Target, a peptidylprolyl isomerase from Apatococcus: MPAKKAPRQQRTGALLNKEDLRFQKVGCCTAAIPCLADDYTVTPSGLRYFDVRTGNGRTPEQGDFVLLDWSGFTEGYQGKRIGNSTKTDEPFRFQLGAGEAIPAIEEAVRGMKQGGVRRVEILGSRPELGYSLNKAERFSGQRLTGDYFKYRKGPQPINLSGQRALDFVLDNPTLQDFNRTLLFDIKLVTVSH

Starting minibinder, 63 residues: MRFDRRERRGFRRFLRENRDDFEDILELLASSDNGSDDENVEAVLRFFYHEFRRQYRRQRRAA

Predicted complex (target, then binder):
């Protein structure tokens, strides 16, 4: 069970007026918010995901080449940024089924259509879906110029701070499983044969 | 209305604490798609409202 960490929020005023928006409409089933207790889909592997937007294009098949824009965070919403391909990191390019992506991303992409954006939640209790908790298996043994260490499976953060944030969560033996949860937002940009 | 003043204040705080994640998803929605800014903002707000409701209801929705 996840810990109930109270956010340390003391920011006020900066988001004036229109940013608060009309989401204050009455309860469920009004305006933009569906009335659901839990909208996440849970697959047999334990992968959890939510479609922020469904794509209209092609769904990738085994052996296809996939290009993802991605953003990643540790420890849910209070965690640290792992990386962001639209800003400082690179898009993640891989061949589906080639073992180049962590299992959660492999599975999540197979259910997407090109153009879609999906939130992927990798529960800390399911470490087999993410990066290996074993450093010898996590890293390829290669050192990347500018990136310090190459992971065997992507997405690969290229900034030291993102890599440190990820490795801290994976390596810290005192964290509870729910504190090792990783969040990725992915956009399926291109699918090609 | 099912939401009180505390819940609305909590949602604003939730958005501020998750601004980076919010902005990142907005950027993903906009990066290669010409969808309107309003549609993209609404999609992300809808998602974050859903996430906020899950956490808020677990703690103390009525208090």
């Amino acid at each position: 069970m996840p810990a109930k960490k109270a956010p340390r929020q003391q920011r006020t005023g900066a988001l004036l007026n229109k940013e608060d928006l009309r989401f204050q409409k009455v309860g469920c089933c009004t305006a933009a918010i569906p009335c659901l207790a839990d909208d996440y889909t849970v697959t047999p592997s334990g992968l959890r995901y939510f479609d922020v937007r469904t794509g209209n294009g092609r769904t990738p098949e085994q052996g296809d080449f996939v290009l993802l824009d991605w953003s990643g965070f540790t420890e849910g919403y209070q965690g640290k940024r792992i990386g962001n391909s639209t800003k400082t990191d690179e898009p993640f390019r891989f061949q589906l089924g080639a073992g180049e992506a962590i299992p959660a991303i492999e599975e999540a992409v197979r259910g997407m259509k090109q153009g879609g954006v999906r939130r992927v939640e990798i529960l800390g209790s399911r470490p087999e879906l993410g990066y290996s908790l074993n450093k010898a298996e996590r890293f390829s043994g290669q050192r990347l110029t500018g990136d310090y260490f190459k992971y065997r499976k992507g997405p690969q953060p290229i900034n030291l701070s993102g890599q440190r944030a990820l490795d801290f969560v994976l390596d810290n033996p005192t964290l509870q499983d729910f504190n090792r949860t990783l969040l990725f937002d992915i956009k399926l940009v291109t699918v090609s044969h | 209305m099912r939401f009180d003043r505390r819940e609305r204040r909590g949602f604003r705080r939730f958005l501020r604490e998750n601004r980076d994640d919010f902005e990142d998803i907005l950027e993903l929605l906009a990066s290669s798609d010409n969808g309107s800014d309003d549609e993209n903002v609404e999609a992300v707000l809808r998602f974050f409202y859903h996430e906020f409701r899950r956490q808020y209801r677990r703690q103390r929705r009525a208090a």

The site is a sheet with neighbouring loops and helices, where the target mixes hydrophobic residues (Phe50, Phe73, Val117) with charged ones (Arg81, Arg119, Asp185). The binder meets it with two helices and their connecting loop. Every structure and outcome here is computed rather than measured.

## Mutant 1

With asparagine 40 to leucine and glutamine 59 to leucine, is the binder predicted to bind more tightly than the starting design?

Result: No, predicted binding is weaker. In the second helix, Asn40 hydrogen-bonds to target Arg53, which nonpolar leucine only grazes. Position 59 has no lasting contact either way, so position 40 is the likelier cause.

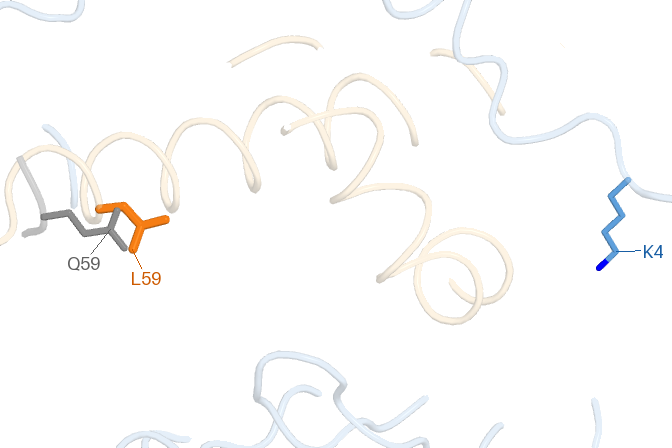
Glutamine 59 to leucine with target Lys4, showing the old side chain in gray, the new in orange and target residues in blue. The close-ups each come from a single predicted structure, whose polar contacts are dashed; a bond that most other predictions lack is treated as absent in the text.

## Mutant 2

Were the binder to carry asparagine 40 to threonine and phenylalanine 47 to leucine, how would it fare?

Result: Likely worse than the starting design. Threonine keeps the hydrogen bond to target Arg53, so that bond alone does not secure the outcome. In the second helix, Leu47 still packs against target Phe50 and Arg119 but loses Val52. Either swap could be responsible.

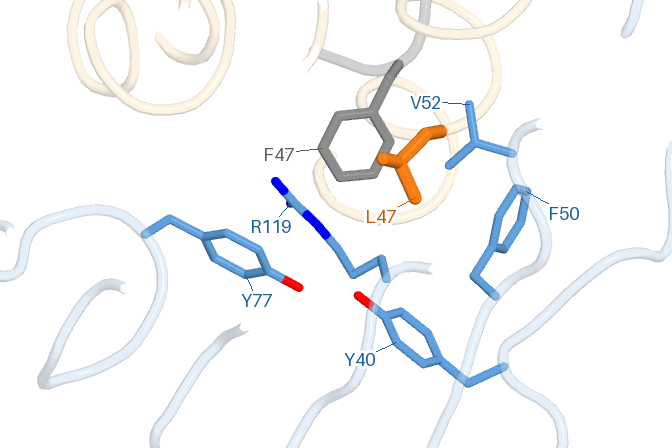
Phenylalanine 47 to leucine, with target Phe50, Val52 and Arg119.

## Mutant 3

Do leucine 29 to phenylalanine and phenylalanine 47 to aspartate affect predicted binding at all?

Result: Yes, they weaken it greatly in the model, leaving no reliable pose. Leu29, on the first helix, normally rests against target Arg53 and Val117. A ring may crowd that spot, while aspartate brings charge to the hydrophobic patch under Phe47.

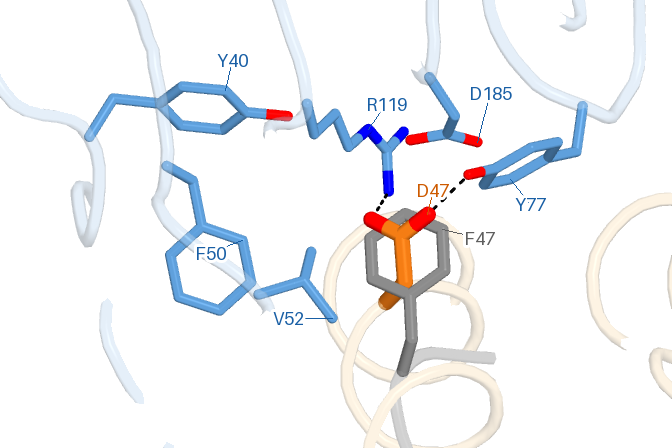
Phenylalanine 47 to aspartate, with target Phe50, Val52 and Arg119.

## Mutant 4

Do aspartate 24 to threonine and aspartate 33 to methionine tighten predicted binding?

Result: No, predicted binding is far weaker, and the binder cannot be placed confidently. Asp24, on the first helix, hydrogen-bonds to target Ser71 and Asn84 and forms salt bridges with Arg81 and Lys87. The binder's loop residue Asp33 pairs with target Arg53. Disturbing both polar attachments may be too much.

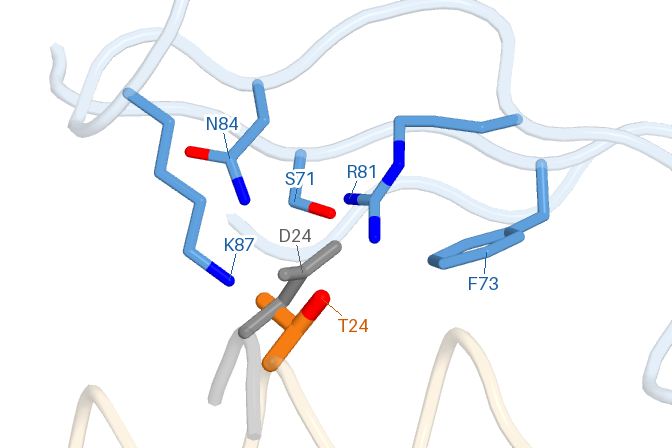
Aspartate 24 to threonine, laid onto the earlier design's pose, with target Ser71, Arg81, Asn84 and Lys87.

## Mutant 5

How would the binder fare with methionine 1 to isoleucine and leucine 28 to serine?

Result: Likely worse than the starting design. Leu28, on the first helix, lies across target Asp69, Val117, Asp185 and Lys187. Little serine keeps only the Val117 packing and a backbone hydrogen bond to Lys187, a plausible reason for the decline. Position 1 trades target Gln24 for Cys28.

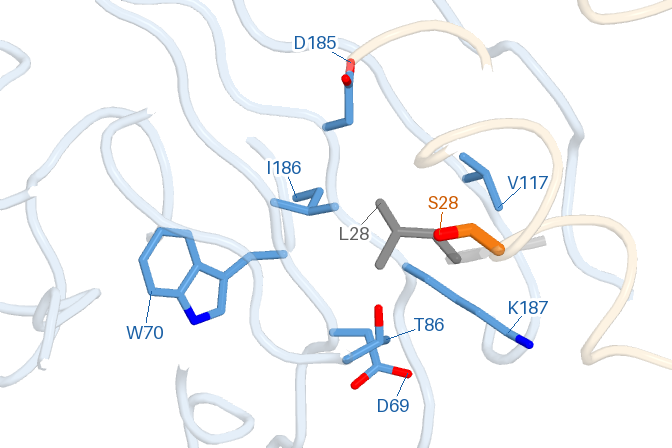
Leucine 28 to serine, with target Asp69, Val117, Asp185 and Lys187.

## Mutant 6

Do arginine 12 to histidine and glutamine 55 to glutamate change predicted binding?

Result: Not really, the pair is predicted to be neutral. Position 12 goes from brushing target Asp20 to brushing Gln24, and position 55 stays clear of the target. There seems little to lose here.

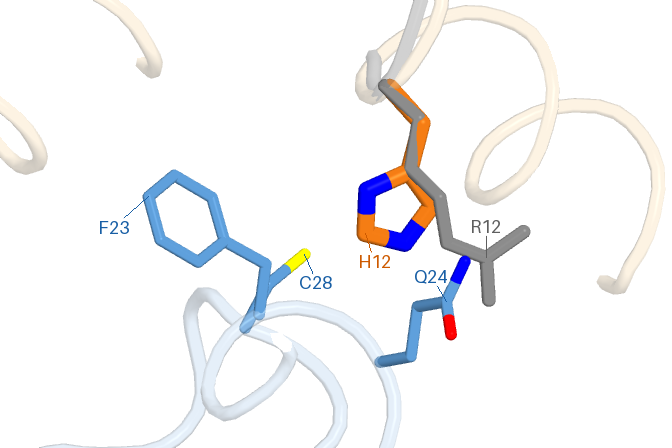
Arginine 12 to histidine, the old binder laid onto the new pose, with target Phe23, Gln24 and Cys28.

## Mutant 7

With aspartate 24 to asparagine and glutamate 27 to proline, is tighter binding expected?

Result: No, predicted binding is much weaker, with no dependable pose. Asparagine removes the charge that pairs with target Arg81 and Lys87. Proline replaces a residue resting on target Thr86 and, lacking a backbone amide hydrogen, may distort the first helix.

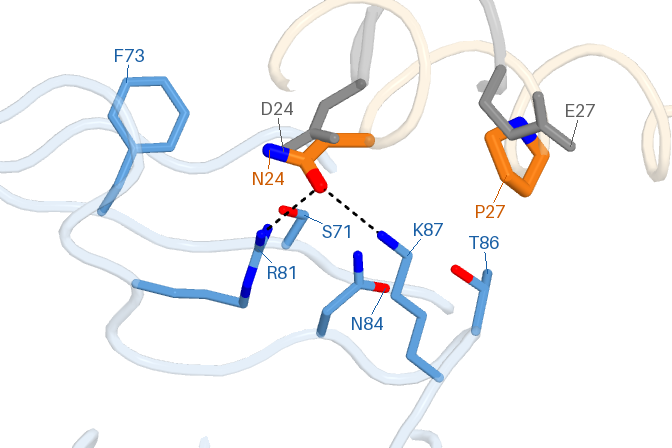
Aspartate 24 to asparagine and glutamate 27 to proline, with target Arg81, Thr86 and Lys87.

## Mutant 8

What if the binder carried aspartate 24 to glutamine and phenylalanine 47 to leucine?

Result: It would likely be on par with the starting design. Gln24 gives up the salt bridges but hydrogen-bonds to target Ser71, Arg81 and Asn84, so charge seems dispensable if a longer polar side chain maintains the network. Leu47 packs against target Tyr40, Phe50 and Arg119.

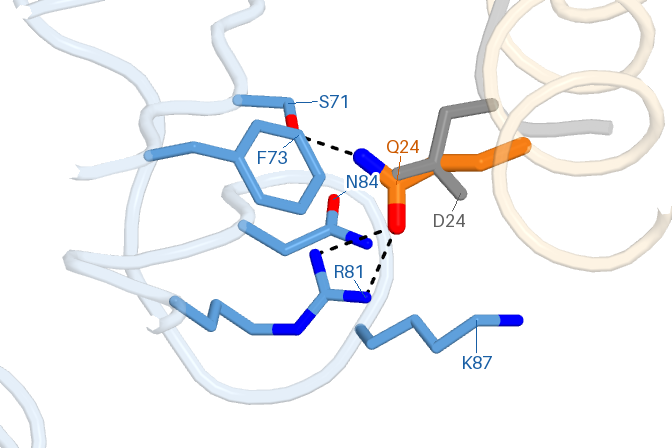
Aspartate 24 to glutamine, with target Ser71, Arg81 and Asn84.

## Mutant 9

Do glutamate 17 to arginine and aspartate 21 to glutamine do anything to predicted binding?

Result: Yes, they strengthen it greatly in the model, and this becomes the best design so far. On the first helix, Asp21 forms a salt bridge with target Arg119 but sits close to the target's negative Asp185. Gln21 hydrogen-bonds to Arg119 and keeps the packing on target Phe73, without that repulsion. This may explain the gain, though the swaps are not separated. Glu17 only skims the target, and Arg17 makes no lasting contact.

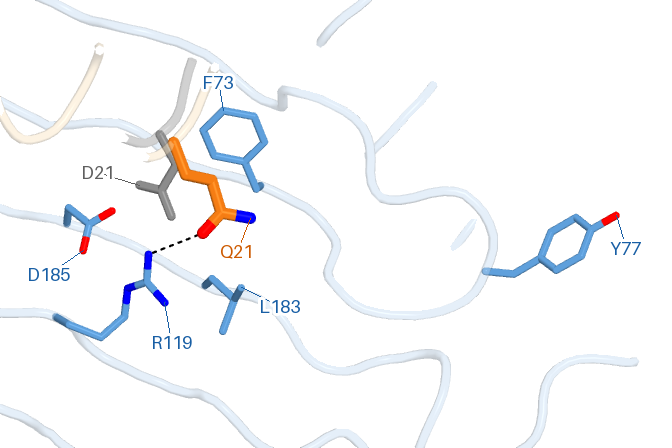
Aspartate 21 to glutamine, with target Phe73, Arg119 and Asp185.

## Mutant 10

Added to this new best design, do arginine 12 to aspartate and phenylalanine 47 to leucine tighten predicted binding?

Result: No, predicted binding is essentially unchanged. Position 12 loses its packing on target Leu16 and its salt bridge with Asp20, at no apparent cost. Leu47 keeps target Phe50 and Arg119, again suggesting that an aromatic ring is optional.

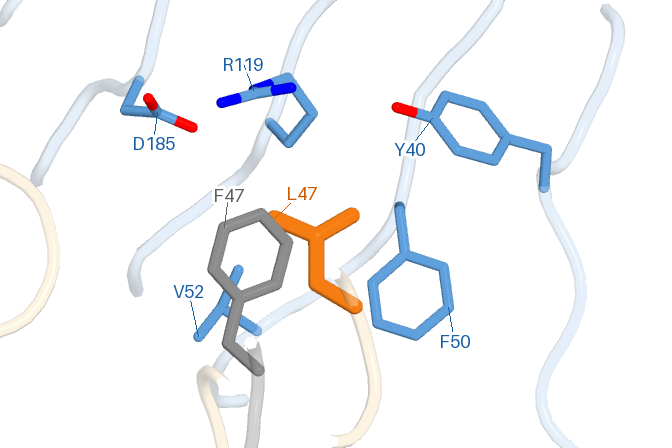
Phenylalanine 47 to leucine, with target Phe50, Val52 and Arg119.

## Mutant 11

How would the binder do with glutamine 21 to glutamate and glutamate 51 to isoleucine?

Result: Likely worse than the best design so far. Glu21 keeps target Phe73 and forms a salt bridge with Arg119, but returns negative charge to a spot that may disfavor it. In the second helix, Ile51 loses glutamate's hydrogen bond and packing with target Tyr40. Both could contribute.

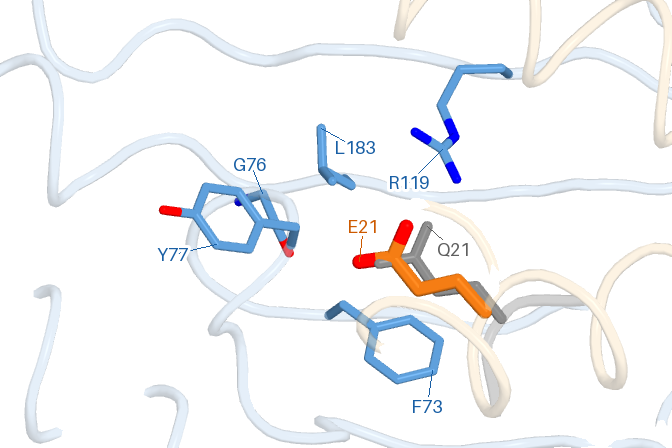
Glutamine 21 to glutamate, with target Phe73 and Arg119.

## Mutant 12

Is predicted binding affected by arginine 8 to tyrosine and glutamate 42 to aspartate?

Result: Not appreciably, according to the model. Tyr8 adds packing on target Phe23 and a hydrogen bond to the backbone of target Lys18, while the shorter Asp42 loses target Val26. These changes may cancel, or both may matter little.

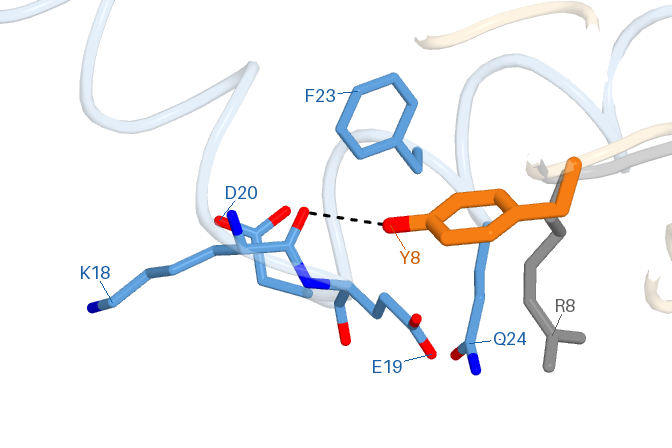
Arginine 8 to tyrosine, with target Lys18 and Phe23.

## Mutant 13

Do aspartate 37 to glutamate and arginine 46 to tyrosine give tighter predicted binding?

Result: No, predicted binding stays about the same. Neither original second-helix residue holds the target steadily, nor does Glu37. Tyr46 reaches target Ile33 and Phe50, and the contacts do not explain why this brings no gain.

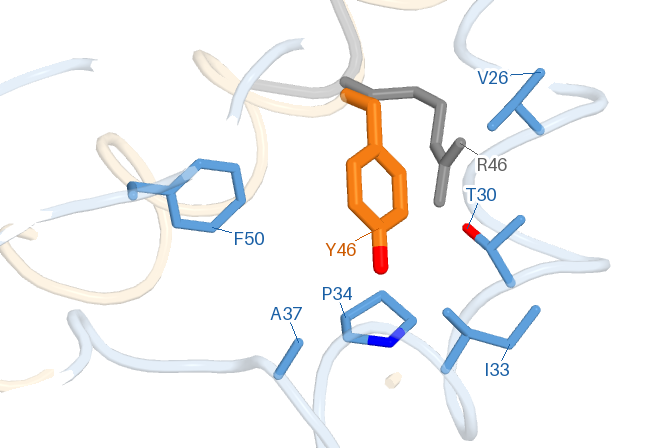
Arginine 46 to tyrosine, with target Ile33 and Phe50.

## Mutant 14

Were the binder to carry isoleucine 25 to valine and glutamate 27 to methionine, how would it compare?

Result: Likely level with the best design so far. Val25 packs against target Asp185 as isoleucine does, and Met27 settles on target Thr86, which glutamate only brushes. Both swaps appear tolerated on the first helix.

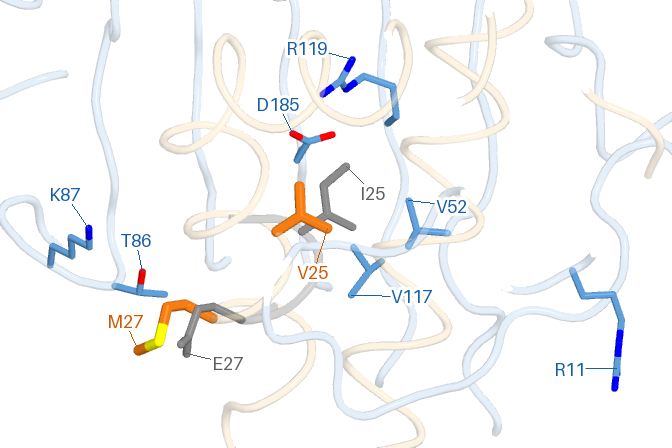
Isoleucine 25 to valine and glutamate 27 to methionine, with target Thr86 and Asp185.

## Mutant 15

Do methionine 1 to tyrosine and glutamate 42 to tryptophan matter for predicted binding?

Result: Not really, the predicted effect is neutral. Position 1 has no stable contact before or after, and position 42 exchanges target Val26 for Phe23. As with Tyr8, a ring against target Phe23 brings no evident benefit.

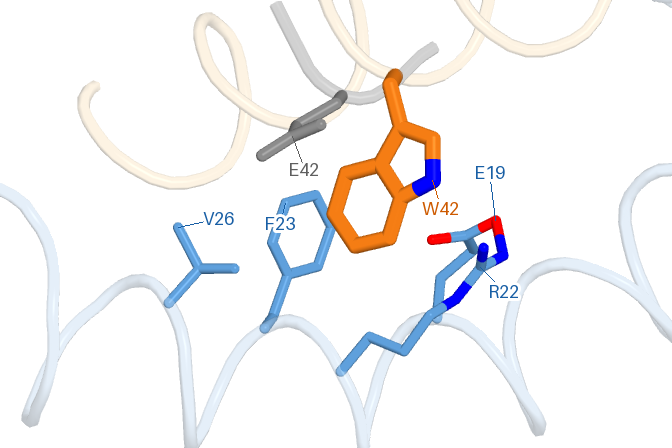
Glutamate 42 to tryptophan, with target Phe23 and Val26.

## Mutant 16

With phenylalanine 3 to methionine and histidine 50 to valine, is the binder predicted to hold on more tightly?

Result: Yes, predicted binding is tighter, and both swaps are carried forward. Met3 lets go of target Phe23. In the second helix, Val50 keeps histidine's packing on target Phe50 but drops Cys35 and a hydrogen bond to Asp39.

These losses do not explain the gain, but the binder also shifts. Its Glu23 pairs with target Arg11, its Arg46 meets target Leu36, and its Phe47 reaches target Tyr40. The compact valine may permit this seating, though neither swap is tested alone.

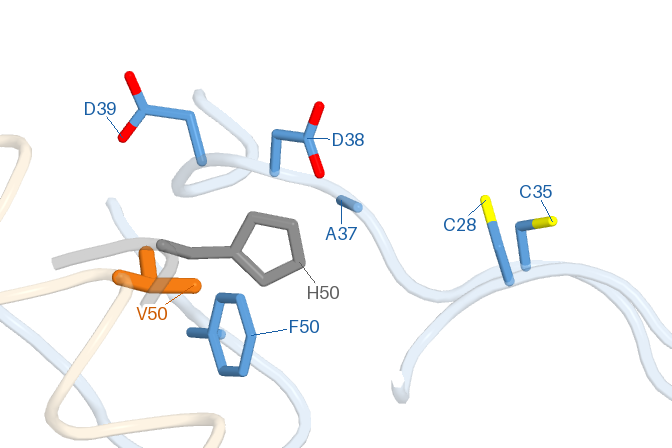
Histidine 50 to valine, with target Cys35, Asp39 and Phe50.

## Mutant 17

How would aspartate 4 to serine and glycine 35 to glutamate fare on this updated design?

Result: Likely on par with it. Position 4 stays off the target. In the connecting loop, Glu35 packs against target Arg53, which glycine only grazes, but binder Glu23 loses its salt bridge to target Arg11, perhaps offsetting any benefit.

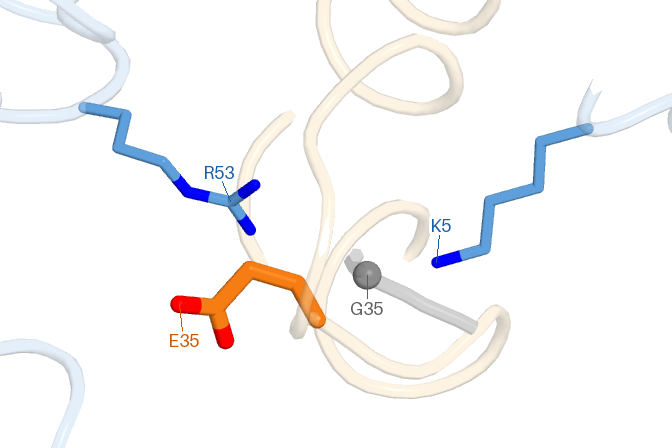
Glycine 35 to glutamate, with target Lys5 and Arg53.

## Mutant 18

Do arginine 5 to glycine and serine 31 to lysine alter predicted binding?

Result: Not really, they are neutral in the model. Position 5 has no lasting contact either way. Loop residue 31 trades a hydrogen bond to target Lys187 for a salt bridge with Asp69 and packing on Thr86, while binder Glu23 again loses target Arg11. The exchange seems roughly even.

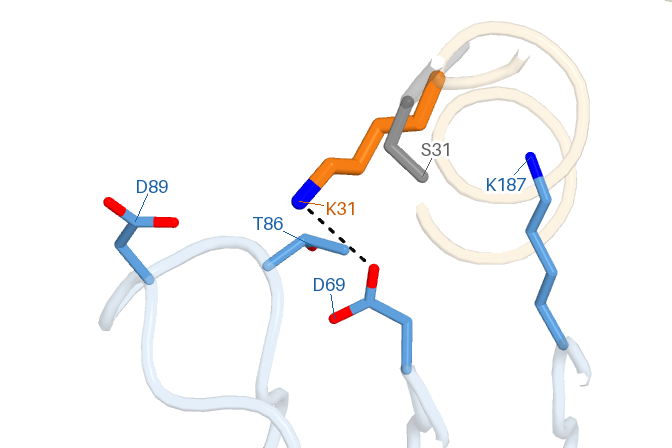
Serine 31 to lysine, with target Asp69, Thr86 and Lys187.

## The overall best design

Mutant 16 is the best, predicted to bind far better than the start and with a confidently modelled interface. It carries phenylalanine 3 to methionine, glutamate 17 to arginine, aspartate 21 to glutamine and histidine 50 to valine.

Final sequence: MRMDRRERRGFRRFLRRNRDQFEDILELLASSDNGSDDENVEAVLRFFYVEFRRQYRRQRRAA

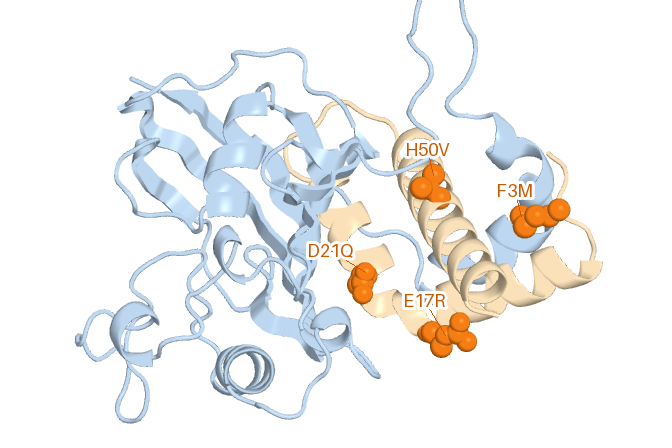
The final complex, with the target pale blue, the binder pale orange and side chains that differ from the start as orange spheres.

## What this target wants

Because the swaps come in pairs, preferences at single positions are inferences. On the binder's first helix, the predictions favor neutral, polar glutamine at 21, between target Phe73 and Arg119. Position 24 suits aspartate or glutamine, bonding with target Ser71, Arg81 and Asn84. Leucines at 28 and 29 cover the area around target Val117.

On the second helix, they favor asparagine at 40 for target Arg53 and glutamate at 51 for target Tyr40. Target Phe50 is best met by phenylalanine or leucine at 47 and a compact hydrophobic valine at 50.

The predictions argue against acids at 21 or 47, a small polar residue at 28 and proline within the first helix. Threonine or asparagine at 24, phenylalanine at 29 and methionine at 33 appear only in much weaker predicted binders. Adding aromatic contacts at 8, 42 or 46 brings no predicted gain.